Mutations in a nanobody against a single-stranded DNA-binding protein

The target is the SSB domain of single-stranded DNA-binding protein 3 from Clostridium acetobutylicum.

Target sequence: MNKVVLIGRLTKDPELKFTPGTGTAVASFTLAVDRRFKKEGQQEADFIPIVVWGKQAESTANYMSKGKLMGVSGRIQTRSYDAKDGTRRYVTEIVAEEVQFLE

Starting nanobody, numbered sequentially along the chain: QVQLQESGGGLVQPGGSLRLSCAASGFVFKNGSMSWVRQAPGEGREWVSAIIFKYNREYYADSVKGRFTIARDNVKNTLYLLMDSLKSDDTAVYYCARRVPSPSSSQDYDIWGQGTQVTVSS

All structures and binding outcomes here are predictions, untested by experiment.

The first mutant, R99V/P101E, alters the nanobody's CDR3. R99 lies against target F18, hydrogen-bonds to the backbone of target G23 and forms a salt bridge with target E58, while P101 grazes target K55. Judged against the starting sequence, which serves as the template, the pair confers diminished predicted binding. The mutant has no reliable docking position. Losing the arginine's contacts is a plausible cause, though the two mutations cannot be separated.

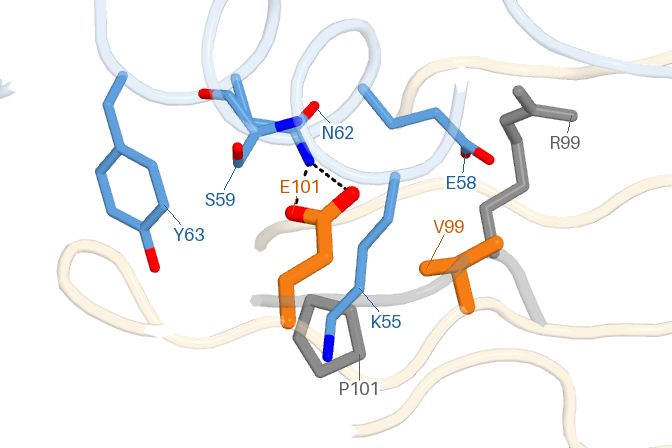
R99V/P101E near target K55, E58 and N62, with the old binder laid onto the new pose, old side chains in gray, new ones in orange and target residues in blue. In every panel, a dashed line is a polar contact in that particular model; some don't hold up in repeat predictions, and the text doesn't count them.

G32W/S33K is built from the same template. In CDR1, G32 has no lasting contact with the target, and S33 hydrogen-bonds to target E58. The mutant is predicted to be the weaker binder and cannot be placed with confidence. Lysine could in principle pair with the glutamate, but two large side chains may be too much for this site.

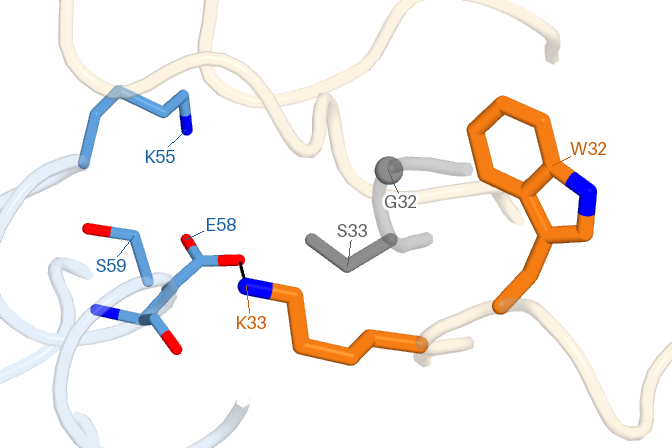
G32W/S33K beside target K55, E58 and S59.

Y55S/P103S replaces a CDR2 tyrosine that rests on target N62 and a CDR3 proline with no steady partner. The modelled interface binds about as well as before, and the template is kept. S55 hydrogen-bonds to target N62, and the nanobody shifts, bringing its I52 against target L16 and its S102 backbone into a hydrogen bond with target K55. These gains may simply offset the loss of the ring.

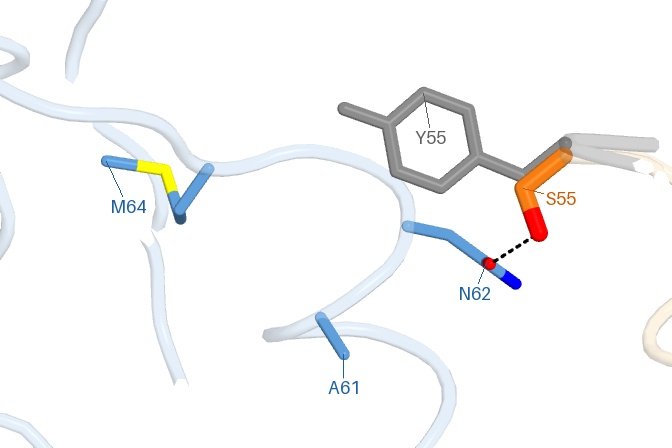
Y55S beside target A61, N62 and M64.

Y55R exchanges the same tyrosine on target N62 for arginine. When it is applied, predicted contact with the target strengthens, and this mutant becomes the template. R55 still lies against target N62 and adds a hydrogen bond to its backbone. A long side chain tipped with hydrogen-bond donors probably helps by supplying both interactions at once.

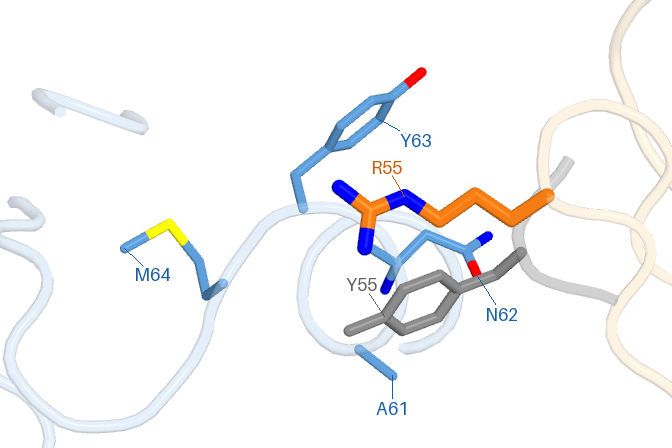
Y55R with target A61, N62, Y63 and M64.

S33W puts tryptophan in place of the serine that bonds to target E58. From what the model says, it likely diminishes binding severely, and it is set aside. No dependable pose emerges. The small hydroxyl partner of the glutamate is gone, and the indole presumably fits poorly among the unchanged neighbouring residues.

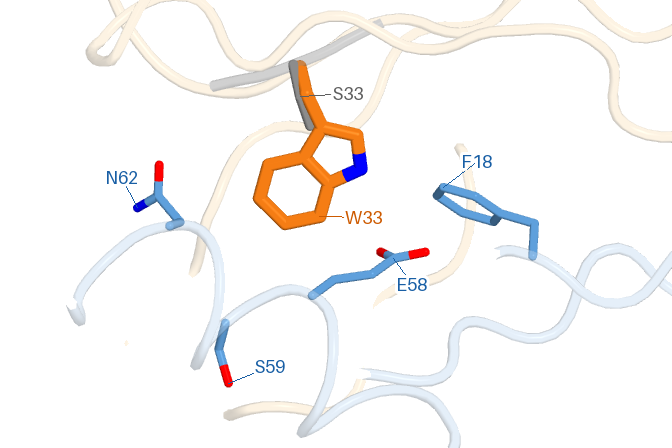
S33W near target F18, E58 and N62, with the old binder laid onto the new pose.

S33W/F53P again removes the serine's bond to target E58 and also replaces F53, a CDR2 residue without stable target contact. Compared with the template, the pair confers little change in predicted binding and is not adopted. W33 now settles against target L16, F18 and E58. Nanobody R55 trades its bond to the target N62 backbone for a salt bridge with target D13, while nanobody D108 approaches the like charge of target E58. F53P thus appears to compensate for the tryptophan, perhaps by reshaping CDR2 to make room.

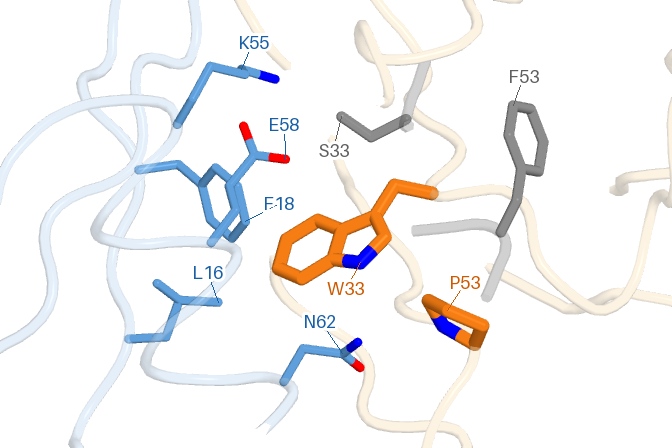
S33W/F53P with target L16, F18, E58 and N62.

R99H/D108P is built on the Y55R template. There, R99 contacts target F18, the G23 backbone and E58, its salt-bridge partner, while D108 in CDR3 rests on target T24 and hydrogen-bonds to it. The mutant is the stronger binder in the prediction, and both mutations are carried forward. H99 sits against target F18 and E58 and hydrogen-bonds to the glutamate, whereas P108 only brushes target T22 and T24. Histidine may meet the site's needs more compactly, and proline may stiffen the loop or remove an unhelpful charge, but neither can be credited alone.

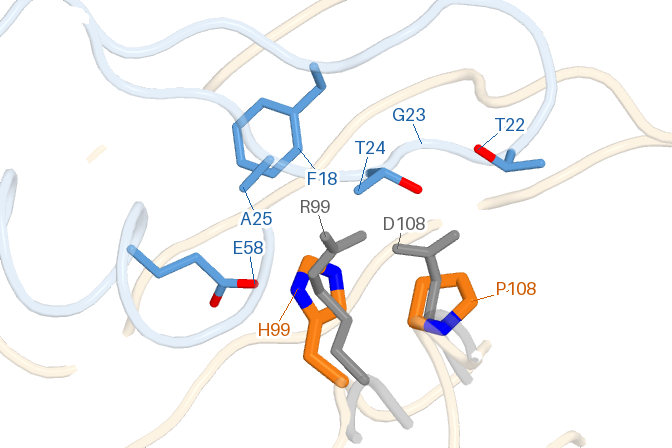
R99H/D108P with target F18, T22, T24 and E58.

V100T/P101S changes two CDR3 residues that each skim target K55. The resulting interface is computed to bind better, and the mutant becomes the template. T100 and S101 touch that lysine just as lightly, so the contacts do not explain the gain.

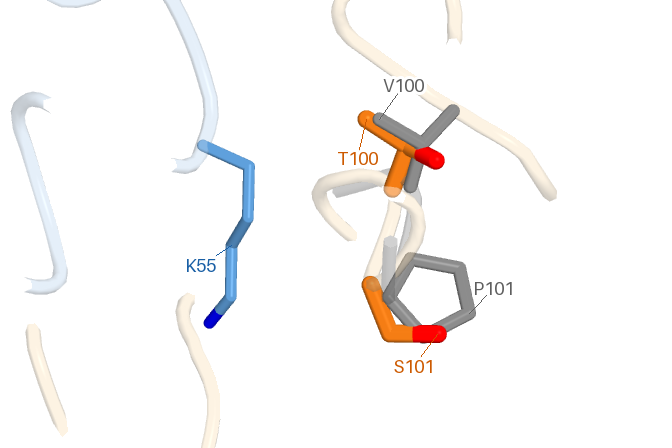
V100T/P101S beside target K55.

I52Y enlarges a CDR2 residue in faint contact with target L16 and N62. With this mutation, binding is expected to weaken, so isoleucine stays. Y52 lies against target N62 and hydrogen-bonds to it. These added contacts do not account for the loss, although the ring may be awkward to accommodate.

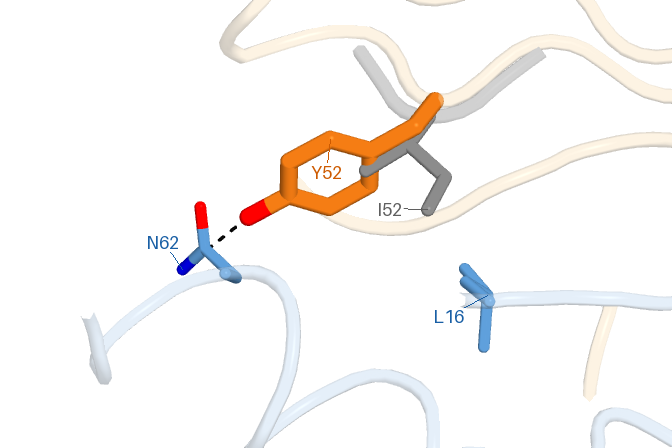
I52Y with target L16 and N62.

S33F/K54I replaces the serine bonded to target E58 and a CDR2 lysine that just reaches target Y63. The model suggests that the pair diminishes binding, and the template stands. F33 presses on target L16, F18 and E58, while target N62 meets nanobody I52 and, marginally, I54. The extra packing may not repay the lost hydrogen bond, though K54I could share the responsibility.

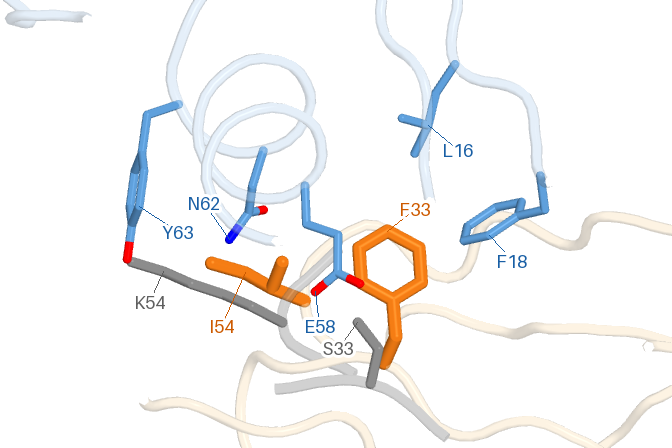
S33F/K54I with target L16, F18, E58, N62 and Y63.

R55K/S102D changes the arginine bonded to the target N62 backbone and a CDR3 serine at the fringe of target K55. Judged against the template, it confers essentially no change in predicted binding and is not retained. The new lysine lies along target N62 and bonds to the backbone of target A61. Nanobody D102 remains peripheral, and I52 closes on target L16. Lysine seems able to do much the same job as arginine, reaching a backbone carbonyl on the target helix.

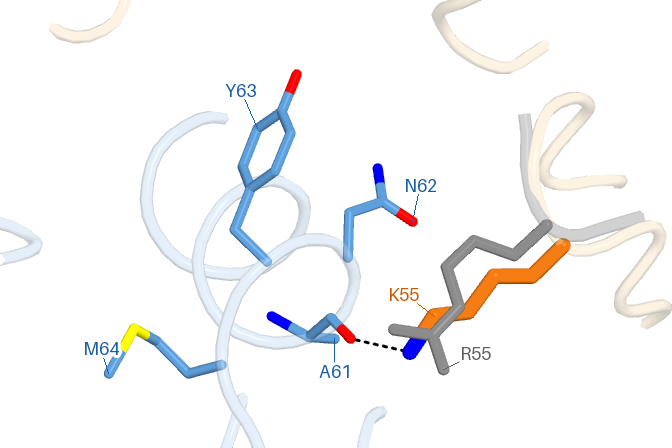
R55K with target A61, N62, Y63 and M64.

S101W is built from the same template, in which S101 makes only glancing contact with target K55. It is predicted to be a far weaker binder and is dropped. The W101 backbone hydrogen-bonds to target K55 and nanobody P103 leans on that lysine, but H99 loses its packing against target E58. The bulky residue may rearrange CDR3 at the expense of a more valuable contact.

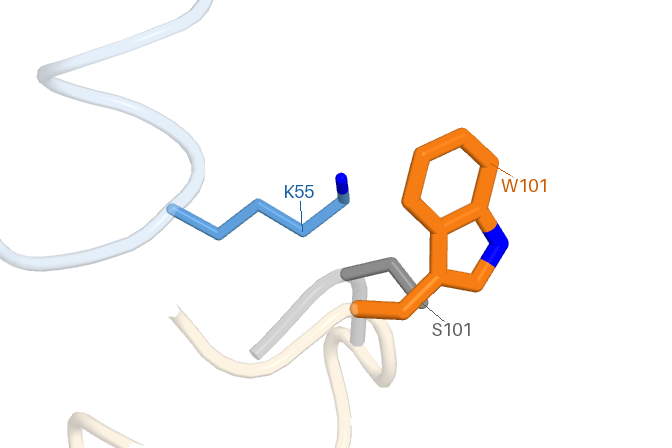
S101W beside target K55.

P103W replaces a CDR3 proline that lightly touches target K55 and Q56. The modelled interface binds much as before, leaving the template unchanged. W103 rests on both residues, and new hydrogen bonds join nanobody K54, R55 and R57 to target Y63, N62 and the A61 backbone, respectively. Why these contacts bring no net benefit is unclear.

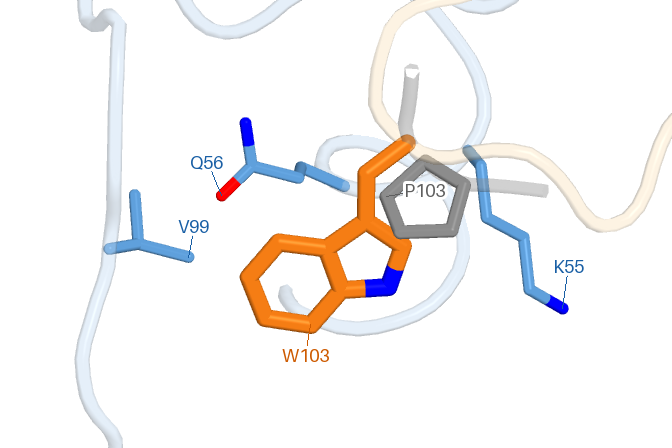
P103W with target K55, Q56 and V99.

K54M/H99F replaces the lysine that grazes target Y63 and the histidine that sits on target F18 and bonds to target E58. When both are applied, modelled contact with the target weakens sharply, and neither is kept. M54 lies against target N62 and Y63, but F99 holds only target F18. Nanobody S33 gains contacts with target E58, and I52 with target L16, yet R55 and Y109 lose their bonds to the backbones of target N62 and T22. Phenylalanine's inability to hydrogen-bond with the glutamate is a likely factor, although K54M may contribute.

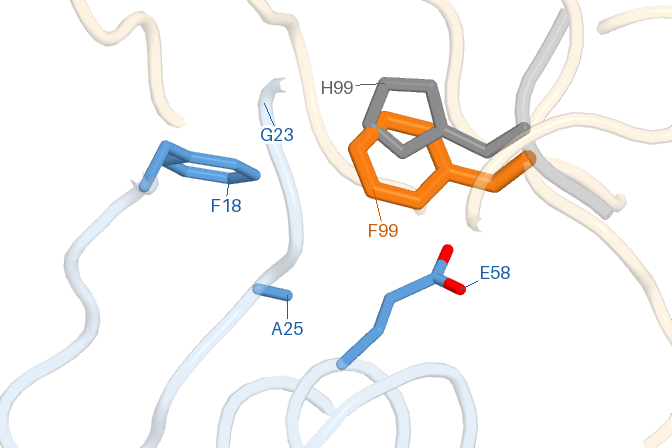
H99F with target F18, G23, A25 and E58.

A50Y/S101W enlarges a CDR2 alanine that sits against target F18, along with the serine that skims target K55. According to the model, it likely diminishes binding, and the template is retained. The nanobody shifts: Y50 meets target L16 and F18 and hydrogen-bonds to target E58 and N62, while W101 covers target K55, E58 and S59. Other new contacts include a backbone bond from framework R45 to target G21. However, S33 loses its bond to target E58, and framework W47 loses its backbone bonds to target P20 and G21. The new arrangement apparently does not make up for those anchors.

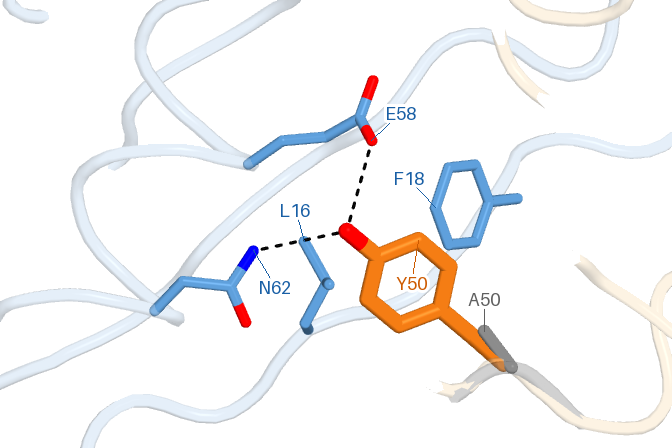
A50Y with target L16, F18, E58 and N62, the old binder laid onto the new pose.

The best design overall is Y55R/R99H/V100T/P101S/D108P. It is predicted to bind far better than the starting nanobody, with moderate confidence in the modelled interface.

Final sequence: QVQLQESGGGLVQPGGSLRLSCAASGFVFKNGSMSWVRQAPGEGREWVSAIIFKRNREYYADSVKGRFTIARDNVKNTLYLLMDSLKSDDTAVYYCARHTSSPSSSQPYDIWGQGTQVTVSS

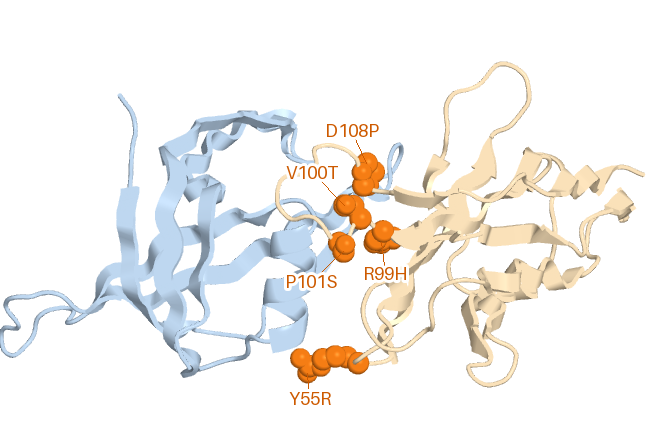
The whole final complex, with the target in pale blue, the nanobody in pale orange and side chains that differ from the start as orange spheres.

The predictions favor a binder that surrounds target F18 with packing groups and offers target E58 hydrogen-bond donors. Nanobody W47, A50, Y59 and H99 gather around the phenylalanine, with Y59 also covering target L16. A small serine at 33 and a polar histidine at 99 serve the glutamate. Bonds to the target backbone complete the interface: W47 to target P20 and G21, Y109 to target T22, and a long, basic side chain at 55 to the helix around target N62. In CDR3, the predictions also favor threonine at 100 with serine at 101, and proline at 108 with histidine at 99, each supported only as a pair.

They argue against purely nonpolar side chains at nanobody position 99, tyrosine at 52 and tryptophan at 101. Bulk at 33 at best breaks even, and only alongside F53P. Large aromatic replacements often add contacts here without improving predicted binding, so preserving the bonds to target E58 and the target backbone appears to matter more than covering extra surface.